User: The target is the methyltransferase small domain-containing protein from the Terrabacteria group.
Target sequence: MTTDRGVFSHGKLDTGTALLLNQAPPPPATGHLADIGCGTGAIALTLAQRSPQATVWAIDVNQRARELTHANAERLGLTNITVAAPDDVPDTVTFSAIWSNPPIRIGKSALHELLTTWLTRLDGTAILVVQKHLGSDSLQRWLISQGYPTDRLTSRAGYRLFEVTAAR
Starting minibinder, 65 residues: MTEEEIKRKVEKVAEFLKGNETLRVYEEDGRLFAYDVKEKKVLAHWDLALMPVVEIKIYILKLIN

In silico complex, binder last:
């Protein structure tokens, strides 16, 4: 049961991001969409391509990541992307979707704080991909305990893909 | 998807990679393969019937950035 994306990544291409992009349901056609911890922008660029009428926020604390994402967007001719540091996202913005391969290596406490920051602004669904053996089961339980219904969409190649629904 | 549409998609990705010395693309049976000539291995492949050219380019940028 594929999501009609038909992507197969072998070897060195990660893998978690590829799983997310291949298996995620279609993003909302309009509204604000976010990629948290955007890196080189693969998730944000894909959101922008799949939802050309949406505004995509590519968010990362790292300036080099933001510069690369911006350059990649320009090279691809994608214009519905705003690259931003977290503090530059206006407080009035809420998200119809959040897609993220979050930086799990920042530690559990920092990851929970990061997710709380953005999920409290979610009015729709989030798609998260995490490595299976880096605490994915405890992350799922934690999300549920915080009031976010969280389902596993798939698990492949040592990764789990979660669908997180906005709090009641 | 027609053979002509497949060829057109392959040509667009190949042109996007023009001048890159490491990564090459080739098509086989409706799939596009990205091959690293230095490591001598396939890094990724995509179903051309399902993947828009822009999304393939996004993956390619991740491979070379």
């Amino acid at each position: 049961m594929t999501t009609d994306r038909g992507v197969f990544s072998h070897g060195k291409l990660d893998t978690g991001t590829a799983l997310l992009l291949n298996q995620a349901p279609p993003p909302p056609a309009t509204g604000h969409l976010a990629d948290i911890g955007c890196g080189t922008g693969a998730i944000a660029l894909t959101l922008a391509q799949r939802s050309p009428q949406a505004t995509v926020w590519a968010i990362d604390v790292n300036q080099r990541a933001r510069e690369l994402t911006h350059a990649n967007a320009e090279r691809l001719g994608l214009t519905n992307i705003t690259v931003a540091a977290p503090d530059d996202v206006p407080d009035t913005v809420t998200f119809s979707a959040i897609w993220s391969n979050p930086p799990i290596r920042i530690g559990k406490s920092a990851l929970h704080e990061l997710l709380t920051t953005w999920l409290t602004r979610l009015d729709g669904t989030a798609i998260l991909v995490v490595q299976k053996h880096l605490g994915s089961d405890s992350l799922q339980r934690w999300l549920i305990s915080q009031g976010y219904p969280t389902d596993r969409l798939t698990s492949r190649a040592g990764y789990r893909l979660f669908e997180v629904t906005a709090a009641r | 998807m027609t053979e002509e549409e497949i060829k057109r998609k392959v040509e667009k990705v190949a042109e996007f990679l023009k001048g890159n010395e490491t990564l090459r693309v080739y098509e086989e049976d409706g799939r596009l393969f990205a091959y690293d000539v230095k490591e001598k291995k396939v890094l990724a492949h995509w179903d051309l019937a399902l993947m828009p050219v822009v999304e393939i380019k996004i993956y390619i940028l991740k491979l070379i950035n």
Every structure and every outcome discussed here is computed by a prediction model; no assay has measured any of it. The first variant carries p.Glu39Ser, in a loop of the binder, and p.Glu55Arg, in its second helix. How does it compare with the starting design, our baseline?

Advisor: It is predicted to weaken binding by a large margin, so the baseline stays. In the baseline, binder Glu55 lies against target Gln49 and Arg50 and forms a salt bridge with Arg50, while Glu39 has no lasting contact with the target. For the variant, the model finds no binding arrangement it can trust. A likely reason is charge: Arg55 would bring a positive group towards the positive Arg50. The two mutations came together, though, so Ser39 can't be fully cleared.

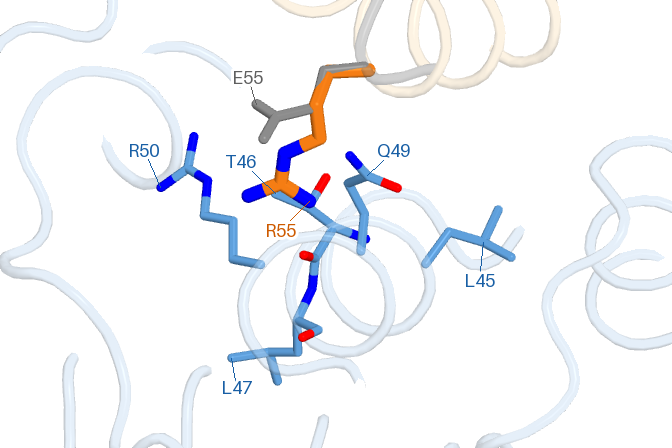
p.Glu55Arg laid onto the earlier design's pose, with the old side chain in gray, the new one in orange and target residues, including Gln49 and Arg50, in blue. Each close-up shows one of several predicted models, with close polar atoms joined by dashes; the text counts only contacts that most of the models share.

User: Next is p.Leu63Arg, near the end of the same helix. What happens on the unchanged baseline?

Advisor: This variant is a much poorer predicted binder, and it is not kept. Leu63 rests against target Leu13, one hydrophobic side chain against another. With Arg63 the model again settles on no reliable pose, so there are no new contacts to read. The probable problem is a charged side chain placed where the target offers a greasy one.

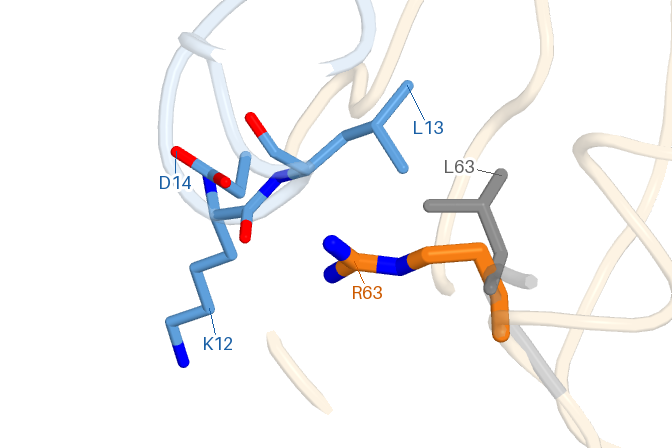
p.Leu63Arg laid onto the earlier design's pose, near target Lys12, Leu13 and Asp14.

User: Now the binder's last residue, in the loop after helix 2: p.Asn65Gln. Does one extra carbon in the side chain matter?

Advisor: It is predicted to strengthen binding by a large margin, and Gln65 joins the baseline. Asn65 makes a hydrogen bond to target Asn72. Gln65 keeps that bond and also lies against target Leu68. The longer side chain probably allows both contacts at once, with the same amide group at its tip.

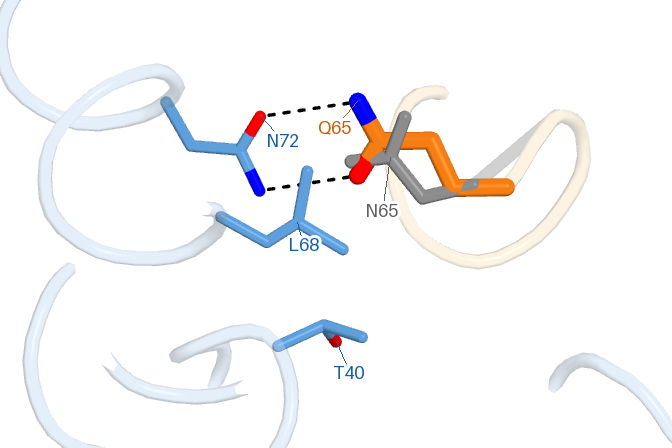
p.Asn65Gln beside target Thr40, Leu68 and Asn72.

User: With Gln65 in the baseline, the next variant combines p.Glu55Asp and p.Gln65Glu. Position 55 stays acidic, and position 65 becomes acidic. Where does that land?

Advisor: Far below the baseline: the pair is computed to be strongly unfavorable and is dropped. Before the change, Glu55 holds its salt bridge with target Arg50, and Gln65 touches Leu68 and bonds to Asn72. Afterwards no dependable pose remains. Asp55 keeps the charge but is shorter, and Glu65 swaps a neutral amide for a negative charge. Either could be responsible, and this variant can't separate them.

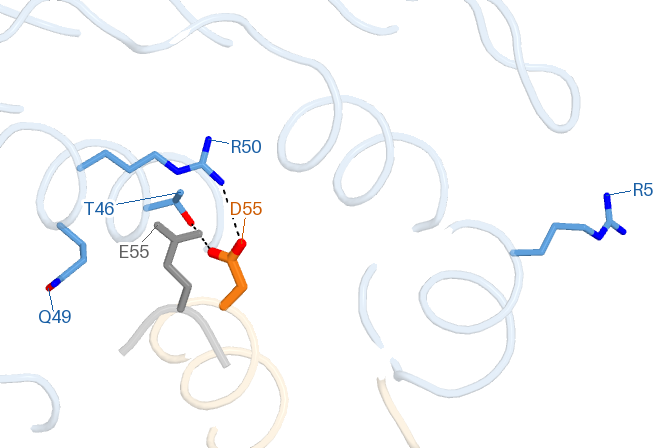
p.Glu55Asp near target Arg5, Thr46, Gln49 and Arg50.

User: Then p.Pro52Ser, in the loop that leads into helix 2. What does the model say?

Advisor: It is inferior by the score, clearly though not drastically, so Pro52 stays. Contacts don't explain the drop: both Pro52 and Ser52 only graze target Gln49. Any effect may lie in the binder's own loop, since proline is more rigid than serine, but the predictions don't show that directly.

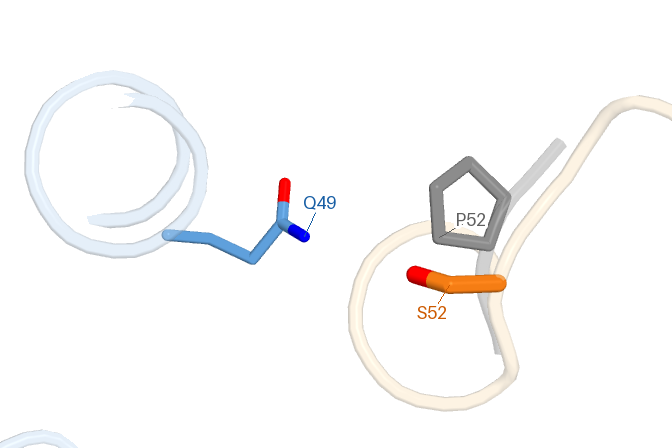
p.Pro52Ser close to target Gln49.

User: The next variant pairs p.Arg31Asp, in strand 2, with p.Lys41Asn, in strand 3. Two positive charges go and one negative charge arrives. Is there an effect?

Advisor: Essentially none: the variant is predicted to bind about as well as the baseline, which is left as it was. Arg31 makes only slight contact with target Gly6, and Asp31 makes no lasting contact. Position 41 has none before or after. Nearby, Val42 now meets His10, Leu43 meets Lys12 and His45 hydrogen-bonds to His10, yet the score hardly moves. Neither side chain seems to carry much of the interface.

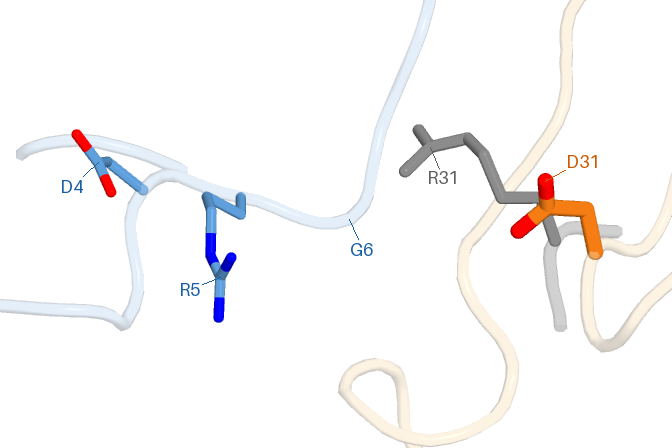
p.Arg31Asp near target Asp4, Arg5 and Gly6.

User: Helix 1 has one residue at the interface, Phe16. What does p.Phe16Tyr do, given that it only adds a hydroxyl group?

Advisor: It is predicted to weaken binding greatly, so phenylalanine remains. Phe16 lies against target Arg75 and Leu76, and its backbone hydrogen-bonds to Arg75. With Tyr16 the model no longer gives a trustworthy pose. The added polar group may be poorly accommodated at this contact, though without a reliable pose that remains a guess.

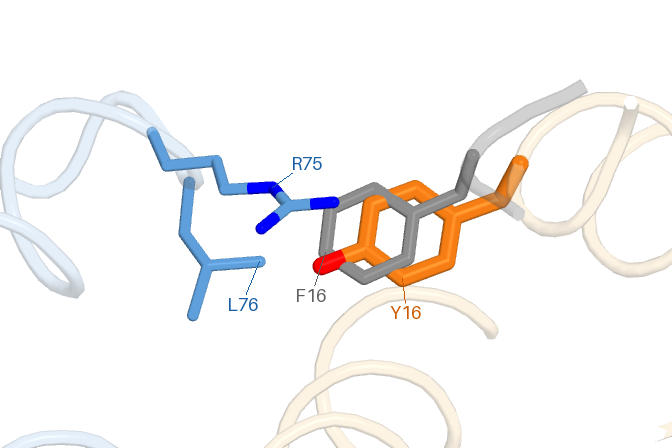
p.Phe16Tyr at target Arg75 and Leu76.

User: On to strand 3 and p.Leu43Gln, which replaces a hydrophobic side chain with a polar one. Better or worse?

Advisor: Better: the variant is superior by the score, and Gln43 enters the baseline alongside Gln65. Leu43 only lightly touches target Ser9 and His10. Gln43 pairs backbone to backbone with His10 and Gly11, while its side chain hydrogen-bonds to the backbone of Lys12 and rests against that residue. Elsewhere, binder Asp36 gains a salt bridge with Lys12, Val42 meets His10, and His45 hydrogen-bonds to His10. A polar side chain that can hydrogen-bond plausibly suits this stretch better than leucine.

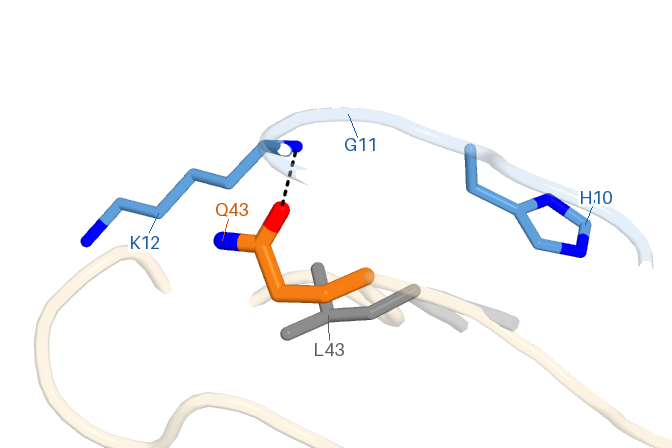
p.Leu43Gln alongside target His10, Gly11 and Lys12.

User: Two residues along the same strand is His45. What if its side chain is cut back with p.His45Ala?

Advisor: The variant is a far poorer predicted binder, and His45 is retained. Both residues pair with target Phe8 through the backbone and lie against it, but Ala45 lacks the hydrogen bond to His10. Asp36 also loses its salt bridge with Lys12, Val42 its contact with His10, and Gln43 its backbone pairing with His10. New contacts with Phe8 from Arg31 and Asp47 don't make up for this. The likeliest reason is that alanine is too small and nonpolar to replace what histidine does here.

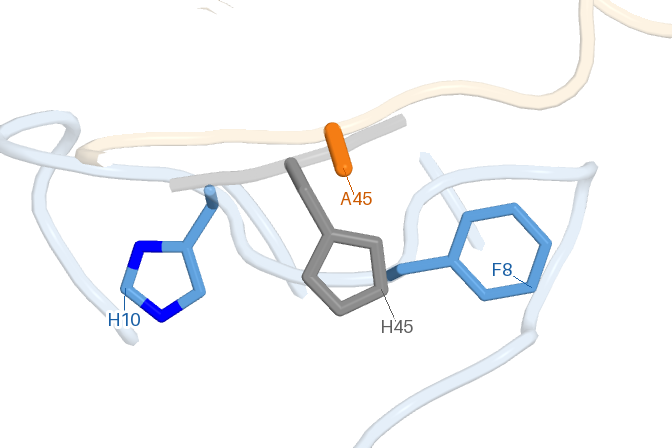
p.His45Ala near target Phe8 and His10.

User: The neighboring residue, Trp46, sits against target Val7. Is a smaller aromatic, p.Trp46Phe, enough?

Advisor: It appears to be: the predicted binding is level with the baseline, which keeps Trp46 for now. Phe46 still rests against Val7. Met51 moves its contact from Arg5 to Val7, and Tyr59 loses a hydrogen bond to target Asn22, with no visible cost overall. An aromatic ring of either size seems to serve against this hydrophobic residue.

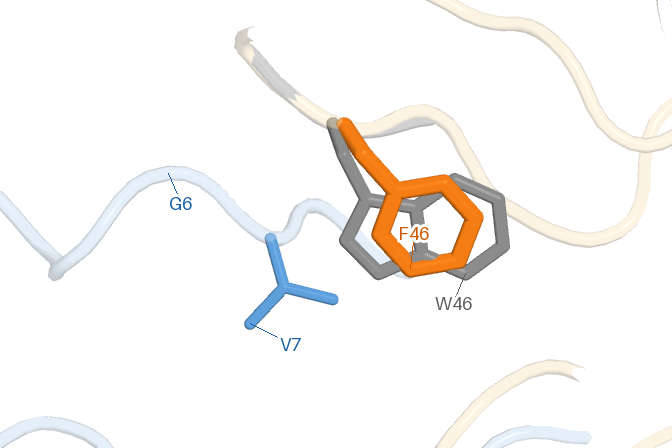
p.Trp46Phe beside target Gly6 and Val7.

User: Back to position 63, this time with an uncharged polar residue: p.Leu63Gln. Does removing the charge make the change acceptable?

Advisor: No, it is still computed to be strongly unfavorable, and Leu63 stays. In the current baseline Leu63 lies against target Lys12 and Leu13. Gln63 instead hydrogen-bonds to Lys12, using both its backbone and its side chain. Meanwhile, Gln43 gives up its side-chain bond to the Lys12 backbone, His45 its bond to His10, and Val42 its contact there. New hydrogen bonds evidently don't compensate, probably because the hydrophobic contact with Leu13 is gone.

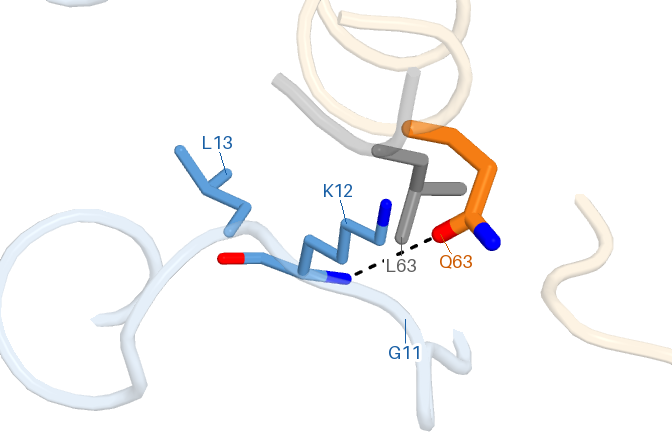
p.Leu63Gln near target Gly11, Lys12 and Leu13.

User: At the start of helix 2, Val54 touches target Gln49. What does the slightly larger p.Val54Ile bring?

Advisor: No real change: the variant scores on a par with the baseline, so Val54 stays. Ile54 keeps the contact with Gln49 and adds one with Leu78, and Glu55 also touches Gln49. Against that, Tyr59 loses its hydrogen bond to Asn22. Both side chains are hydrophobic and similar in size, which fits the small effect.

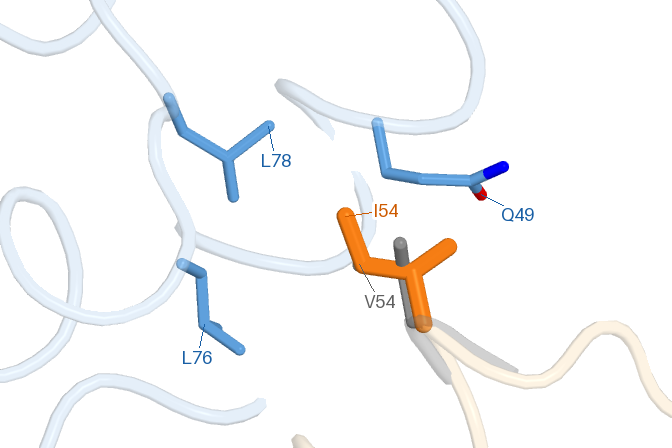
p.Val54Ile near target Gln49, Leu76 and Leu78.

User: In the loop just before that helix, Met51 sits against target Arg5 and Gly6. How does p.Met51Asn do?

Advisor: It is predicted to weaken binding, and the baseline keeps Met51. The Asn51 side chain hydrogen-bonds to the backbone of Arg5, but the broader contact with Arg5 and Gly6 disappears. Further away, Gln43 loses both its pairing with Gly11 and its side-chain bond to Lys12, and Val42 leaves His10. Several small gains, including a bond from Arg31 to the Gly6 backbone, don't balance the score. Asparagine is shorter and more polar, so it probably covers this surface less well.

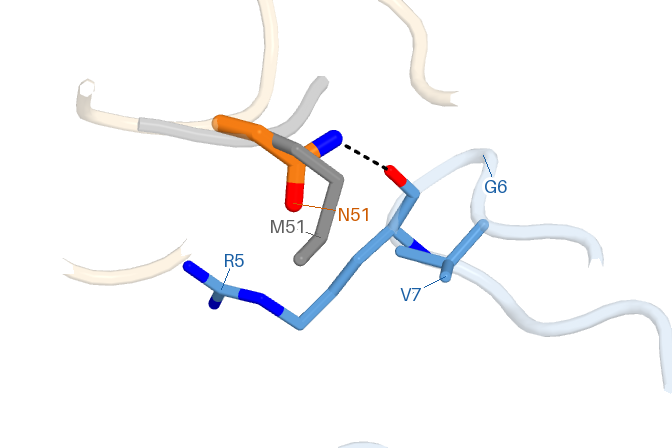
p.Met51Asn by target Arg5, Gly6 and Val7.

User: Leu61, in helix 2, meets target Asn72, Arg75 and Leu76. What follows from p.Leu61His?

Advisor: A large predicted loss follows, and the mutation is rejected. Leu61 touches three target residues at once, whereas the His61 variant yields no pose the model can stand behind. Histidine is more polar than leucine, which may make it a poor partner for Leu76 in particular.

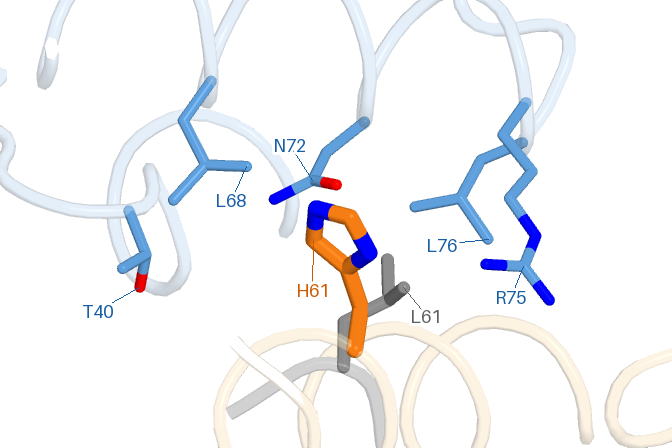
p.Leu61His laid onto the earlier design's pose, near target Asn72, Arg75 and Leu76.

User: Now a double variant: p.Trp46Phe again, joined by p.Leu63Ile, so position 63 stays hydrophobic. Does the combination shift anything?

Advisor: Not noticeably. Its predicted binding matches the baseline's, and neither mutation is carried forward. Phe46 again rests against Val7. Ile63 has no lasting contact with the target, unlike Leu63, and Lys62 loses a salt bridge with target Asp14. Since p.Trp46Phe alone was also neutral, isoleucine seems to be tolerated in that setting. Hydrophobic character at position 63 may therefore matter more than any single contact.

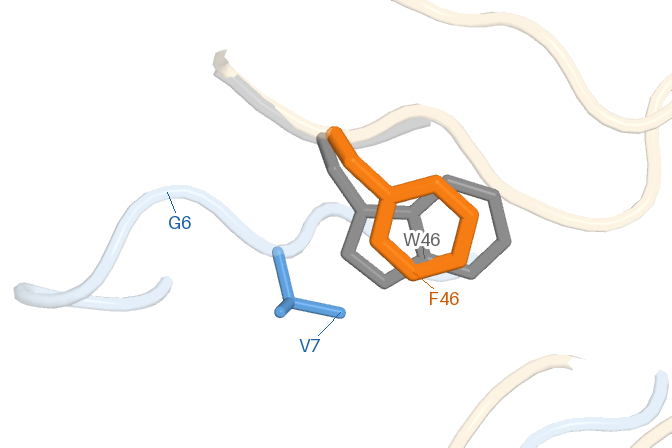
p.Trp46Phe, from the double variant, near target Gly6 and Val7.

User: Position 46 again, without an aromatic ring: p.Trp46Thr. How does that fare?

Advisor: It is inferior by a wide margin, and Trp46 stays. Thr46 touches target Gly6 rather than Val7, and the whole binder shifts its pose. Asp36 loses its salt bridge with Lys12, Gln43 its backbone pairing with His10, and Val42 its contact with His10. Phenylalanine was neutral here, so the likely requirement is a large aromatic side chain, which threonine can't supply.

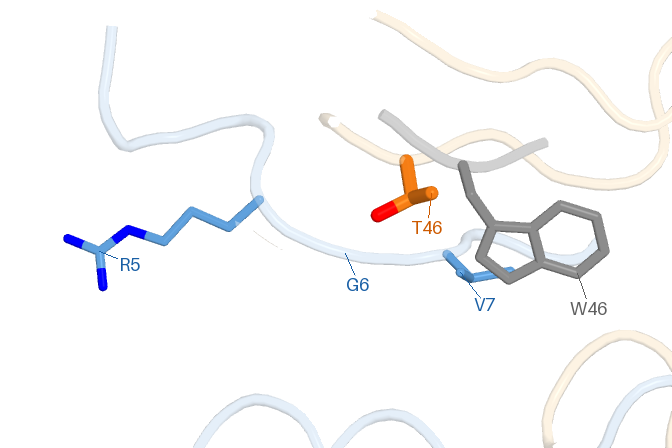
p.Trp46Thr near target Arg5, Gly6 and Val7.

User: Another pair: p.Trp46Phe with p.Lys62Gln in helix 2. Lys62 has a salt bridge with target Asp14, which glutamine can't make. What is the result?

Advisor: The pair is a better predicted binder, and both mutations enter the baseline. Gln62 gives up Asp14 but lies against target Leu13 and Ala42. Phe46 stays against Val7, Met51 also reaches Val7, and Ala44 now touches Leu13. Because p.Trp46Phe alone made no difference, the gain seems to need Gln62, though Gln62 wasn't tried without Phe46. An uncharged side chain may sit more easily beside these hydrophobic residues.

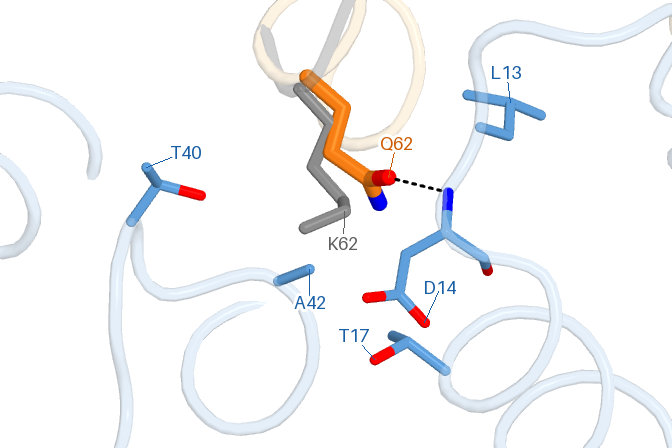
p.Lys62Gln near target Leu13, Asp14 and Ala42.

User: The baseline now has Gln43, Phe46, Gln62 and Gln65. Ala44, in strand 3, touches target Leu13. Would a larger residue, p.Ala44His, do more?

Advisor: It touches more but is computed to be unfavorable, so Ala44 is kept. His44 reaches Val7, Ser9 and Leu13 and hydrogen-bonds to Ser9. In exchange, Asp36 loses its salt bridge with Lys12, Leu50 its contact with Arg5, and Gln62 its contact with Leu13. The bulkier side chain probably disturbs its neighbors by more than its own contacts return.

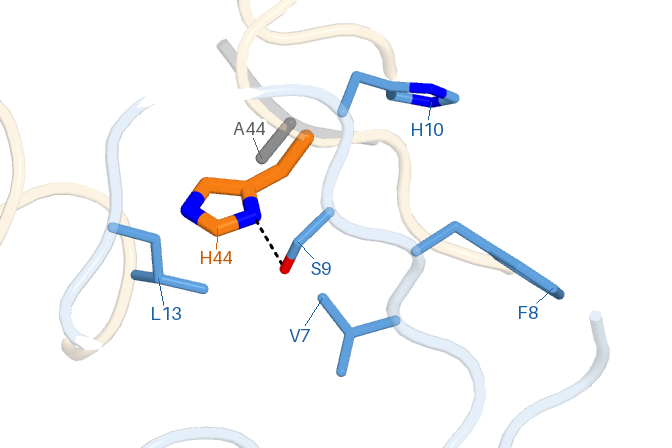
p.Ala44His among target Val7, Ser9 and Leu13.

User: And p.Leu63His, which puts a polar ring at position 63?

Advisor: That variant is also predicted to bind less well than the baseline, by a clear but not extreme margin, and Leu63 remains. His63 still touches Lys12 but no longer Leu13. Asp36 loses its salt bridge with Lys12, and Gln43 its backbone pairing with His10. Arginine, glutamine and histidine all score worse here, while isoleucine was tolerated, which again points to a preference for a hydrophobic side chain.

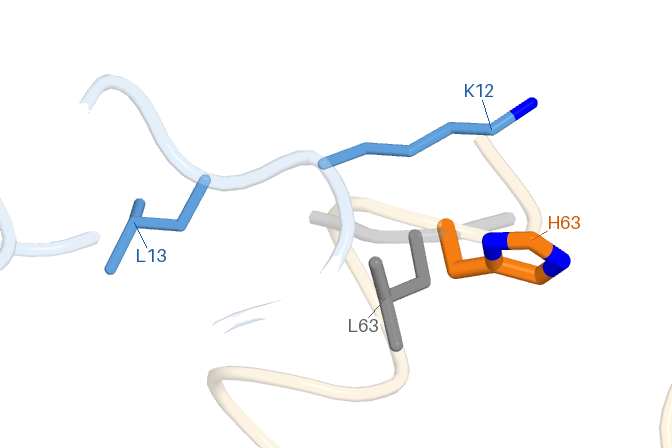
p.Leu63His at target Lys12 and Leu13.

User: Which design is the overall best, and how does it compare with the start?

Advisor: It is the baseline that carries p.Leu43Gln, p.Trp46Phe, p.Lys62Gln and p.Asn65Gln, and it is predicted to bind far better than the starting design.
Final sequence: MTEEEIKRKVEKVAEFLKGNETLRVYEEDGRLFAYDVKEKKVQAHFDLALMPVVEIKIYILQLIQ

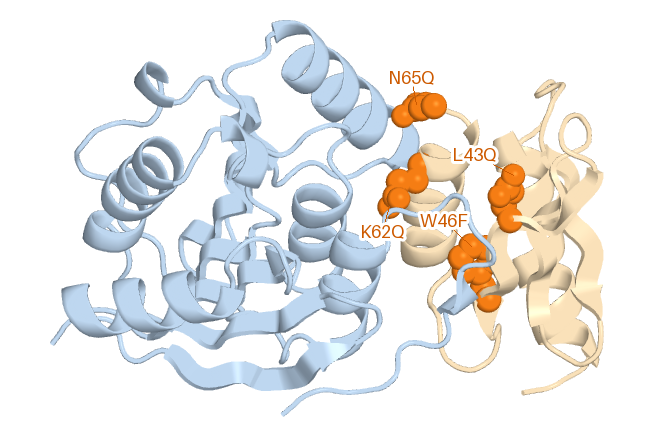
The whole final complex, with the target in pale blue, the binder in pale orange and the side chains that differ from the start as orange spheres.

User: So what does this target want from a binder?

Advisor: The predictions favor a hydrophobic core on helix 2. Leu61 should stay leucine rather than histidine, against Asn72, Arg75 and Leu76. Position 63, by Lys12 and Leu13, should be leucine, or perhaps isoleucine, and not arginine, glutamine or histidine. Phe16, on helix 1, is favored over tyrosine.

Strand 3 pairs with the target's residues 6 to 10. There the predictions favor glutamine at 43, a small alanine at 44, histidine at 45 and an aromatic residue at 46, where threonine costs a lot. In the loop that follows, Met51 and Pro52 are better left alone, although the reason for Pro52 is unclear.

Polar groups pay off in particular places. Gln65 reaches both Leu68 and Asn72. Gln62 looks better than lysine, at least alongside Phe46. Glu55 faces Arg50, so an acidic residue makes sense there, but both changes at 55 came with a second mutation, so its importance is likely rather than shown. Positions 31 and 41 seem free to vary, and valine and isoleucine are equivalent at 54.

The main things to avoid are polar or charged side chains in the hydrophobic contacts, and judging a mutation by its number of new contacts: His44 and Gln63 both gained hydrogen bonds and still scored worse.